The target is a JAB domain-containing protein from Bacteroidota, and the sequence used here may be just one domain of it. The site combines a short stretch of helix with several strands and loops, and offers aromatic, aliphatic and charged side chains. The binder is a nanobody (VHH) whose binding loops are CDR1, CDR2 and CDR3.

Target sequence: MITYKNGTNNIKIFLAENLLSEVRKFCIEKDYLETGGILVGMYDPDLQSAIITKVIGPPSDSKHGRTTFVRGTKGVKKTLDILWKEGQYYIGEWHYHPKALPIASSQDIKQMKKISKSILYRCPEPVMLIVGQDNEEFIETFYVSINGSDLIEFIRA

Starting nanobody: EVQLVESGGGVVQPGRSLRLSCAASGFTISDYFMHWVRQAPGKGLEWIGNINNVGNPHYNPSLKSLVTISRDDSTNTLYLQMNSLRAEDTAIYYCARSPPNSFRQFTVGGLDSWGKGTLVTVSS

This is the structural model for those sequences.
Amino acid sequence: MITYKNGTNNIKIFLAENLLSEVRKFCIEKDYLETGGILVGMYDPDLQSAIITKVIGPPSDSKHGRTTFVRGTKGVKKTLDILWKEGQYYIGEWHYHPKALPIASSQDIKQMKKISKSILYRCPEPVMLIVGQDNEEFIETFYVSINGSDLIEFIRA
Amino acid sequence: EVQLVESGGGVVQPGRSLRLSCAASGFTISDYFMHWVRQAPGKGLEWIGNINNVGNPHYNPSLKSLVTISRDDSTNTLYLQMNSLRAEDTAIYYCARSPPNSFRQFTVGGLDSWGKGTLVTVSS
């Protein structure tokens, strides 16, 4: 279990190592193109933490570019409805920056703001996982906007 | 229009039990996390606990042995059972809702709709 912290608050994000490996496998398959998907999870009220429980890859109607990714919606609602009945929730997005550091772009920030206001997701503080590369090694960063703030960076503890 | 209406408050003797109700309208309670919060005279808001969309409750550790949160989806109603009441349990009790995916759902700051409250007075 990998823990991500901001250092200025008590909020944590938990990601199992096998789930990070699943994300990296999607990144390897796309190599030089951006890819992404959905993060599913739940909150642990005792720990004030988000627990990622599932990673969903790109829907088949997604658009993959060298510097852009537009997540499709095919099959997403059905999957989220099933998970809802299991107490597992849409919690955010992930995507891949090929050969670049995992830094949120202005477009990434705008996407998260749209999602935070969407009644479809009922997720006002979505988590964003960005996977990038530093010297050909995969590196990842989480981002969250809490209470309408600018994105707050969460890194491996 | 989203409305939450608490009921069941009143004067109760120490050591007794009381069940509060919260009737919800304008939304389905199983689409949200539902919460109870209280405010004693001259004190701040104290989060009591919540119940998620599949019916699993979570409680403030300091109150866990004294309270039970439940719901009835068929009547769209949230409940708070309180046992072994003490004078310090005198407070206005509020129900509220939150979305399921918010870091603030475990604080009063993450609650997006509130009832007007019902007063519970624990007195002999």

Every structure and every effect on binding described here is computed by a predictive model, not measured. Residues are numbered sequentially along each chain, not by an antibody scheme, and all substitutions are in the nanobody.

## Round 1: V54P

Q: V54 in CDR2 rests against K85 on the target's helix. What happens when it becomes proline?

A: The result is a large predicted loss. The nanobody can no longer be placed reliably on the target, so there are no new contacts to read. Proline restricts the backbone and lacks an amide hydrogen, which may distort CDR2.

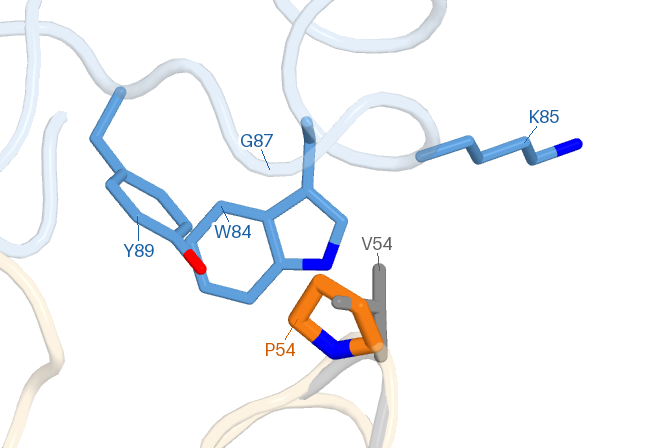
V54P, with the old side chain in gray, the new one in orange and target W84, K85, G87 and Y89 in blue. Only one of the repeated predictions is pictured each time, with dashes for its possible hydrogen bonds; the text follows the consensus of the predictions, so the two can differ.

## Round 2: N101L

Q: N101 in CDR3 touches target Y43, Y89 and C123 and hydrogen-bonds to the backbone of target Y90. How does nonpolar leucine compare?

A: It ranks about level and is not kept. Leucine gives up the hydrogen bond and sits among target M42, Y43, I91 and C123, so hydrophobic contact may make up the difference.

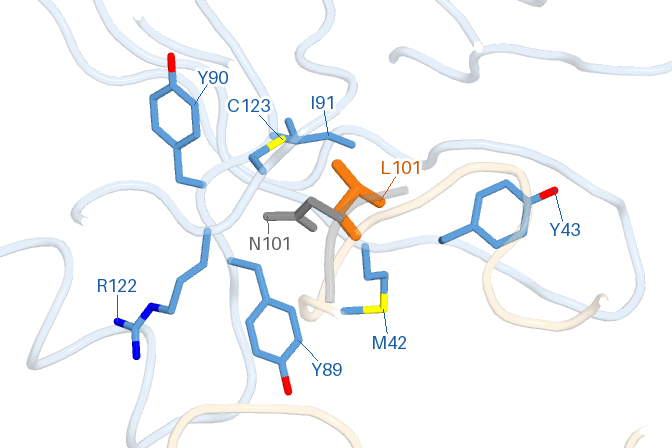
N101L among target M42, Y43, Y89, Y90, I91 and C123.

## Round 3: F106M

Q: The ring of F106 in CDR3 lies against target Y43 and P45. What does flexible methionine do here?

A: Predicted affinity hardly moves, and F106 stays. Methionine retains only the contact with target P45, suggesting that the ring's contact with Y43 is dispensable.

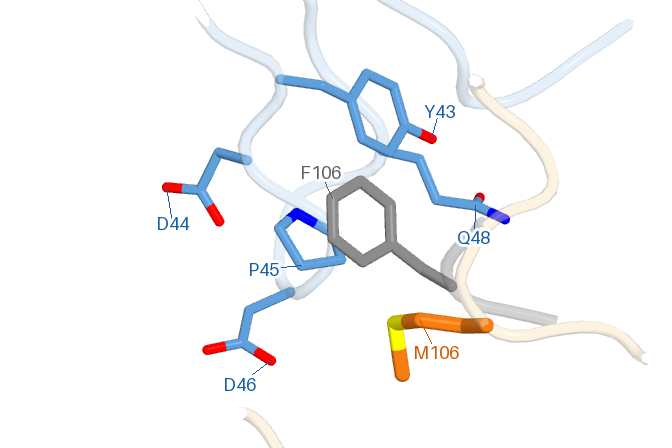
F106M beside target Y43, P45 and D46.

## Round 4: N53E

Q: N53 in CDR2 nestles against target W84 and Y89, hydrogen-bonding to the backbone of the first and the side chain of the second. What follows from substituting glutamate?

A: Predicted affinity decreases sharply, and the model finds no convincing arrangement of the complex. Glutamate is longer, charged and unable to donate a side-chain hydrogen bond, so it probably cannot reproduce asparagine's fit.

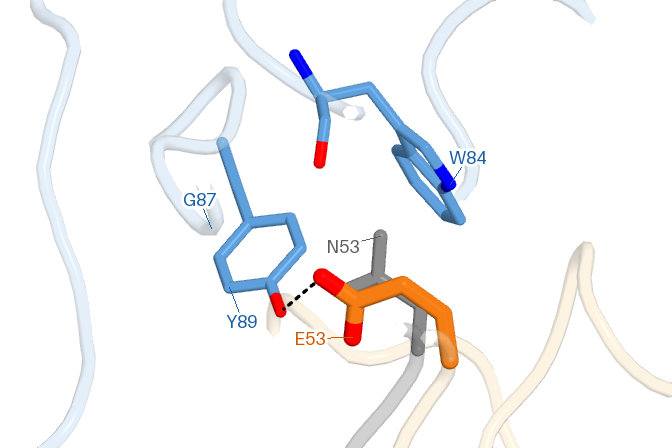
N53E beside target W84, G87 and Y89.

## Round 5: F33M

Q: F33 in CDR1 leans on target Y89. How does the design respond to methionine?

A: Its rank is essentially unchanged, so the starting design remains in place. M33 has no lasting contact with the target. However, nanobody N52 gains a hydrogen bond to target Y89, N101 bonds to the backbone of target Y121, and S102 meets target P124. These additions may offset the missing ring.

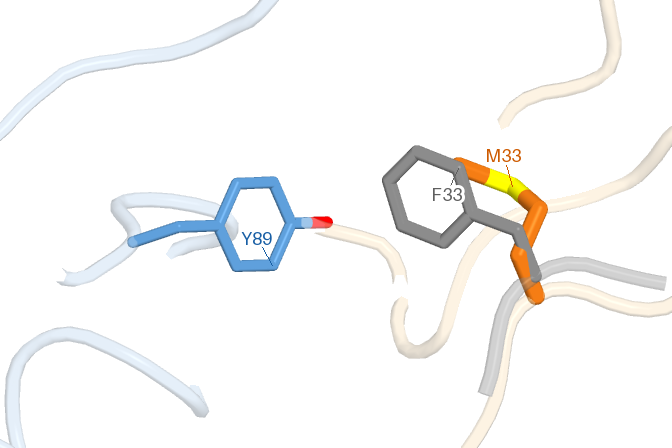
F33M next to target Y89.

## Round 6: S30Y

Q: S30 in CDR1 only grazes target W84. What is the effect of a much larger tyrosine?

A: It brings a large predicted gain, and this becomes the best design so far. Y30 presses against target W84 and hydrogen-bonds to it through the nanobody backbone, while nanobody F103 loses contact with target V127. Tryptophan's broad surface suits an aromatic partner, which plausibly explains the gain.

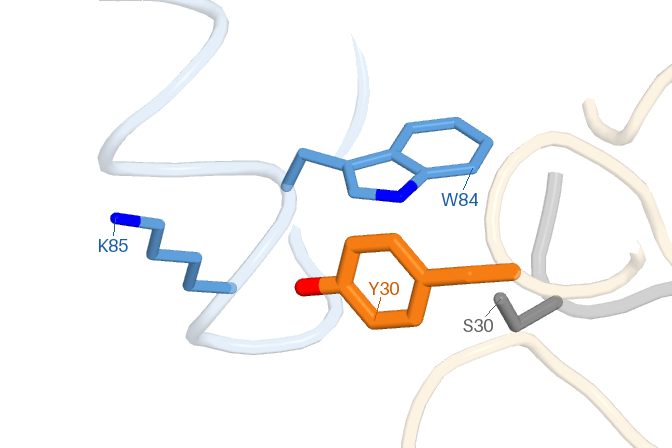
S30Y next to target W84 and K85.

## Round 7: P99F

Q: P99 in CDR3 touches target P124. With Y30 in place, what does phenylalanine do at position 99?

A: It is predicted to boost binding, and the best design so far now carries both Y30 and F99. The ring reaches target I119 and R122 as well as P124, probably covering more nonpolar surface, including arginine's hydrocarbon stem. Nearby, nanobody N101 leaves target C123 and gains a hydrogen bond to the backbone of target Y43.

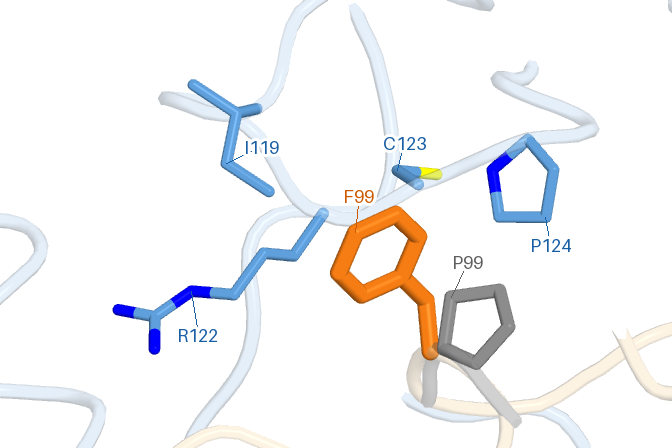
P99F with target I119, R122, C123 and P124.

## Round 8: Y30S

Q: Y30 meets target W84 through both packing and a backbone hydrogen bond. What if it returns to serine now that F99 is present?

A: The design ranks far lower. Serine keeps the backbone bond but loses the packing, and a hydrogen bond that nanobody N52 makes to target Y89 in the best design so far also disappears. The backbone bond alone therefore seems insufficient to explain tyrosine's benefit.

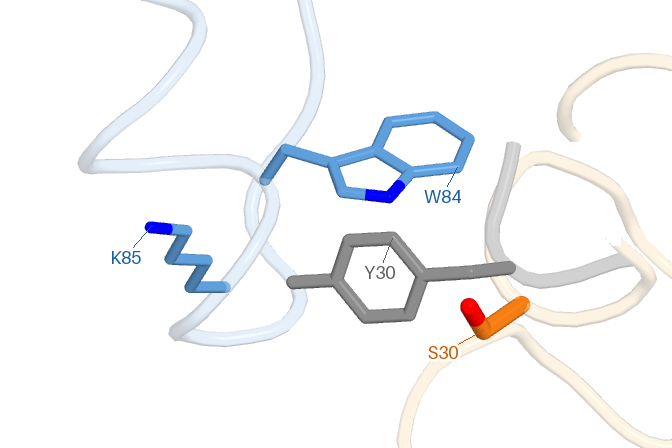
Y30S beside target W84 and K85.

## Round 9: Y32I

Q: Y32 in CDR1 makes only glancing contact with target W84 and I119. How does isoleucine fare?

A: Predicted affinity decreases. I32 still brushes target W84 but not I119, a change too faint to explain the result well. Tyrosine might instead help support the nanobody's own loops.

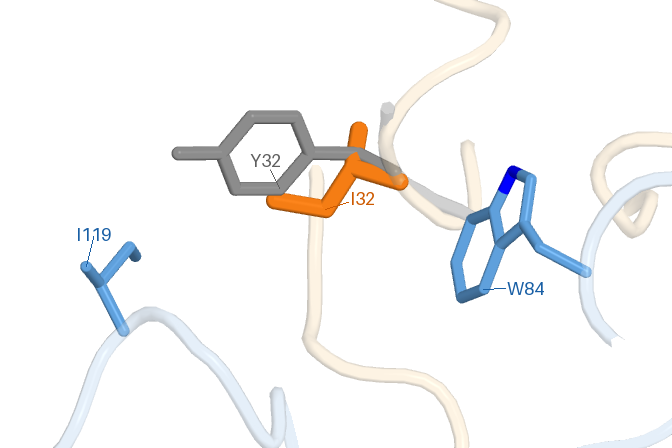
Y32I with target W84 and I119.

## Round 10: F103R

Q: F103 in CDR3 sits among target I11, Y43, A50, V144 and I146, and its backbone hydrogen-bonds to target E125. What happens with positively charged arginine?

A: There is no clear predicted gain or loss, and F103 is retained. Arginine keeps the backbone bond and the contacts with target I11, Y43 and I146, loses A50 and V144, and lies against E125 in a salt bridge. Nanobody S102 also settles against target E125, while R104 stops packing against target N147. The new charge pair may compensate for reduced hydrophobic contact.

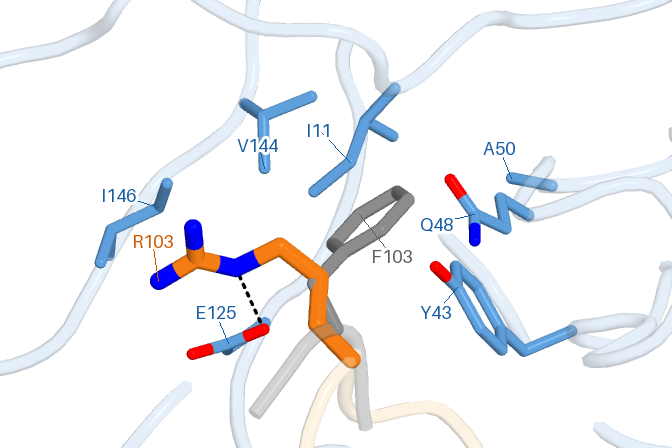
F103R among target I11, Y43, A50, E125, V144 and I146.

## Round 11: F99Y

Q: F99 covers target I119, R122 and P124. What does adding a hydroxyl to its ring change?

A: The two designs rank much alike, so F99 stays. Tyrosine touches target R122 and P124 but no longer I119, which suggests that an aromatic ring here can do its job without that contact.

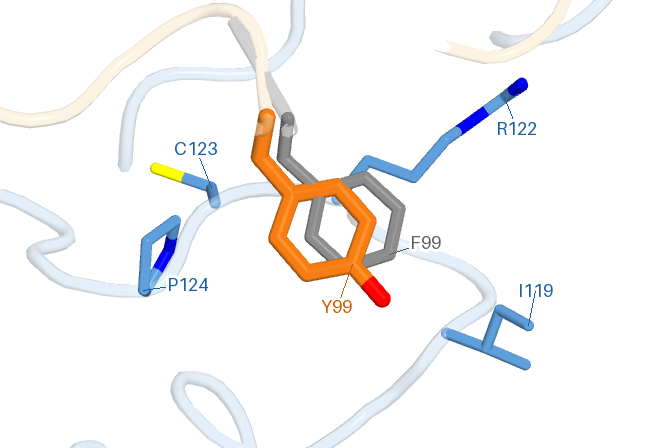
F99Y beside target I119, R122, C123 and P124.

## Round 12: N52I

Q: N52 in CDR2 hydrogen-bonds to target Y89. What comes of exchanging it for isoleucine?

A: The substitution is predicted to diminish binding greatly. I52 makes no consistent contact with the target, although nanobody N101 now touches target Y89. Isoleucine's side chain cannot hydrogen-bond, and its branching may also disturb neighboring N53.

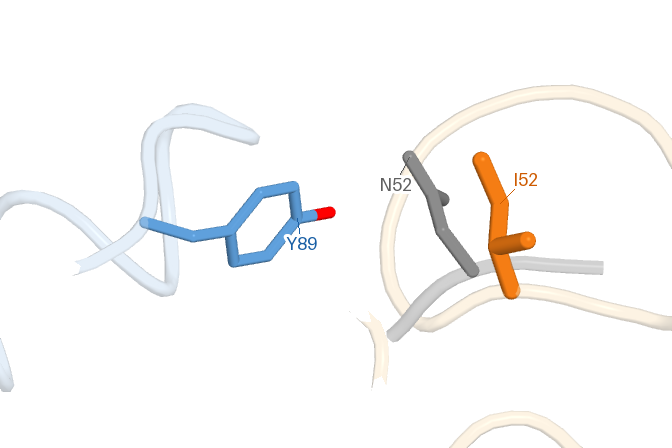
N52I next to target Y89.

## Round 13: Y32N

Q: Y32 lies at the fringe of target W84 and I119. How does a small polar asparagine perform there?

A: It ranks lower than the best design so far. N32 skims target W84 and R122, and nanobody N101 trades its bond to the backbone of target Y43 for contact with target C123. Since both a polar and a nonpolar replacement fall short, tyrosine's size or ring shape may be what matters.

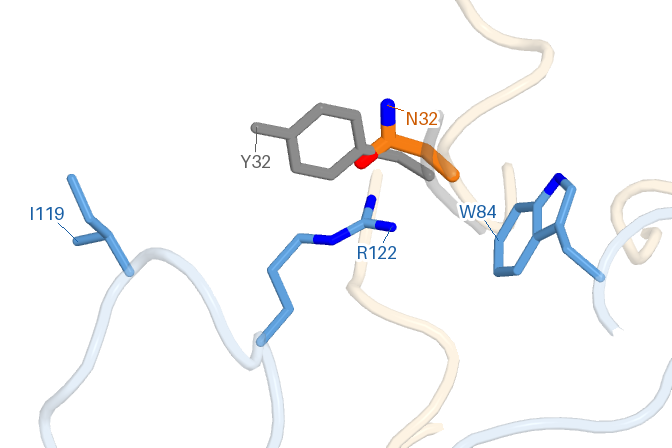
Y32N with target W84, I119 and R122.

## Round 14: Y30I

Q: Y30 lies against target W84 and bonds to it through the backbone. What happens with isoleucine, which is hydrophobic but not aromatic?

A: The outcome is a predicted loss. I30 preserves the backbone bond without the packing. Nanobody N52 and N101 lose their hydrogen bonds to target Y89 and Y43, respectively, and N101 touches Y89 instead. As with serine, the likely shortcoming is the lack of a broad ring to meet the tryptophan.

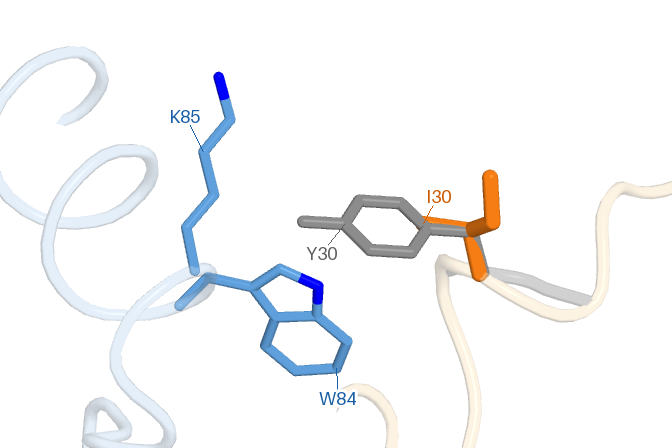
Y30I next to target W84 and K85.

## Round 15: N53L

Q: N53 touches target W84 and hydrogen-bonds to its backbone and to target Y89. How does leucine, of similar shape, compare?

A: It ranks far lower, and no trustworthy placement on the target emerges. Leucine is uncharged, so charge cannot be the common cause of this result and that of N53E. Both remove the side-chain amide, which points to its hydrogen bonding as the likely requirement.

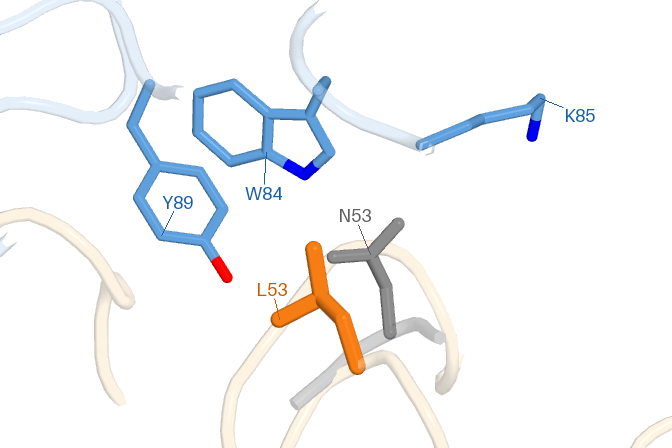
N53L with target W84, K85 and Y89.

## Round 16: F33S

Q: F33 still rests on target Y89. What is the effect of shrinking it to serine?

A: Predicted affinity decreases. S33 has no stable target partner, and nanobody N101 loses its bond to the backbone of target Y43, though it gains contact with target Y89, as V54 does with target K85. Methionine also lost the direct contact yet ranked level in the starting design, so bulk may matter more than that contact itself.

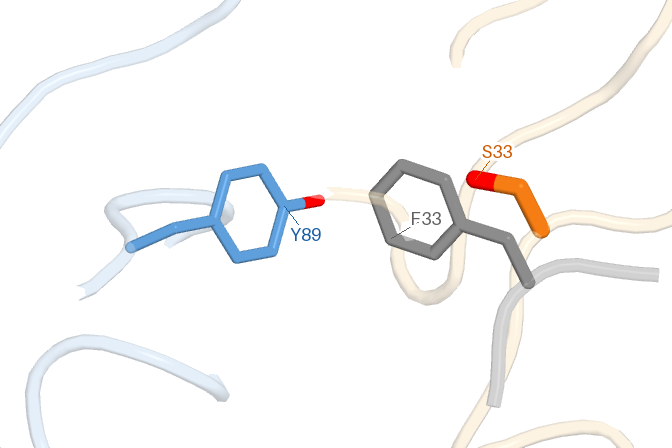
F33S beside target Y89.

## Round 17: S102D

Q: S102 in CDR3 hydrogen-bonds to target E125. What does negatively charged aspartate do in its place?

A: Predicted binding holds about steady, and the substitution is not adopted. D102 loses the hydrogen bond, touches target P124 and sits near the like charge of E125. The added contact, or screening by water, may soften the expected repulsion.

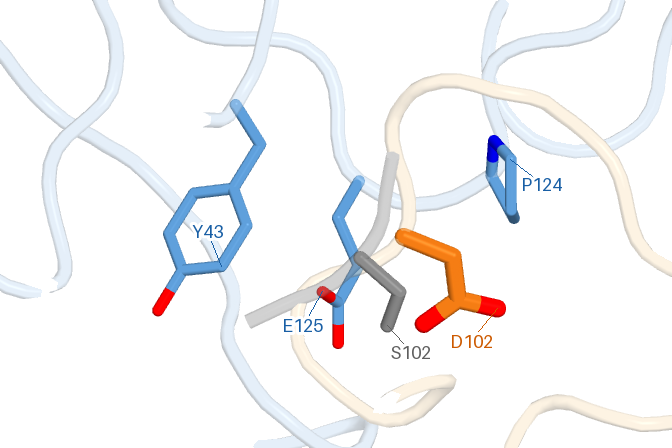
S102D with target Y43, P124 and E125.

## Round 18: S102T

Q: Threonine has a hydroxyl like the one S102 offers target E125, plus a methyl group. How does it rank?

A: It comes out roughly even, so S102 remains. T102 keeps the hydrogen bond and adds contact with target P124 and E125. Together with the aspartate result, this suggests a position tolerant of small polar side chains.

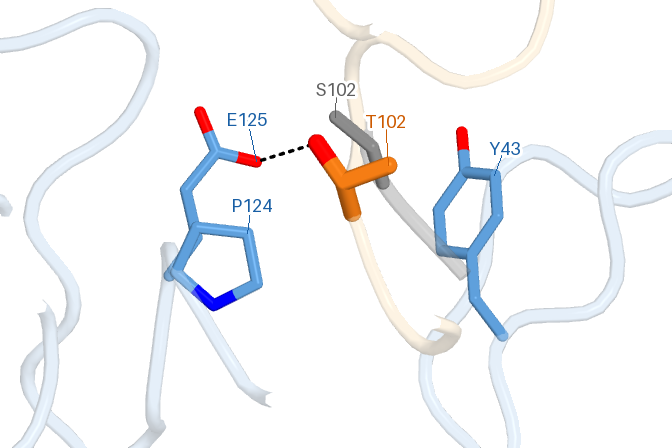
S102T beside target Y43, P124 and E125.

## The best design and what the target wants

The best design overall carries S30Y and P99F. It ranks far higher than the starting nanobody, and its interface is predicted with confidence.

Final sequence: EVQLVESGGGVVQPGRSLRLSCAASGFTIYDYFMHWVRQAPGKGLEWIGNINNVGNPHYNPSLKSLVTISRDDSTNTLYLQMNSLRAEDTAIYYCARSFPNSFRQFTVGGLDSWGKGTLVTVSS

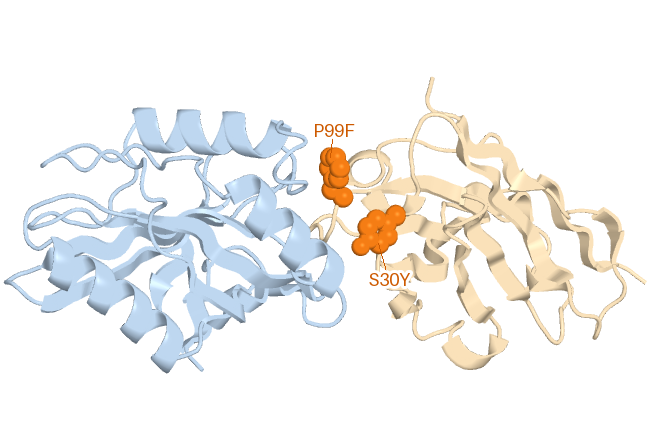
The whole final complex, with the target in pale blue, the nanobody in pale orange and the side chains from S30Y and P99F as orange spheres.

The predictions favor aromatic side chains at two nanobody positions: tyrosine at 30, against target W84, and phenylalanine or tyrosine at 99, over target R122 and P124. In CDR2 they favor asparagine at both 52 and 53, supplying hydrogen bonds to target Y89 and, from 53, to the backbone of target W84. They also favor keeping Y32, despite its faint contacts, and a bulky residue at 33.

The rest of the tested CDR3 positions are more forgiving. Position 103 accepts phenylalanine in the hydrophobic patch around target I11, Y43 and I146, or arginine that also pairs with target E125. The substitutions tried at 101, 102 and 106 make little predicted difference. The salt bridges from nanobody D31 to target R122 and from R104 to target E125 persist, but their importance is untested.

The changes to avoid, according to the predictions, cluster around target W84 and Y89: serine or isoleucine at 30, isoleucine or asparagine at 32, serine at 33, loss of the amide at 52 or 53, and proline at 54.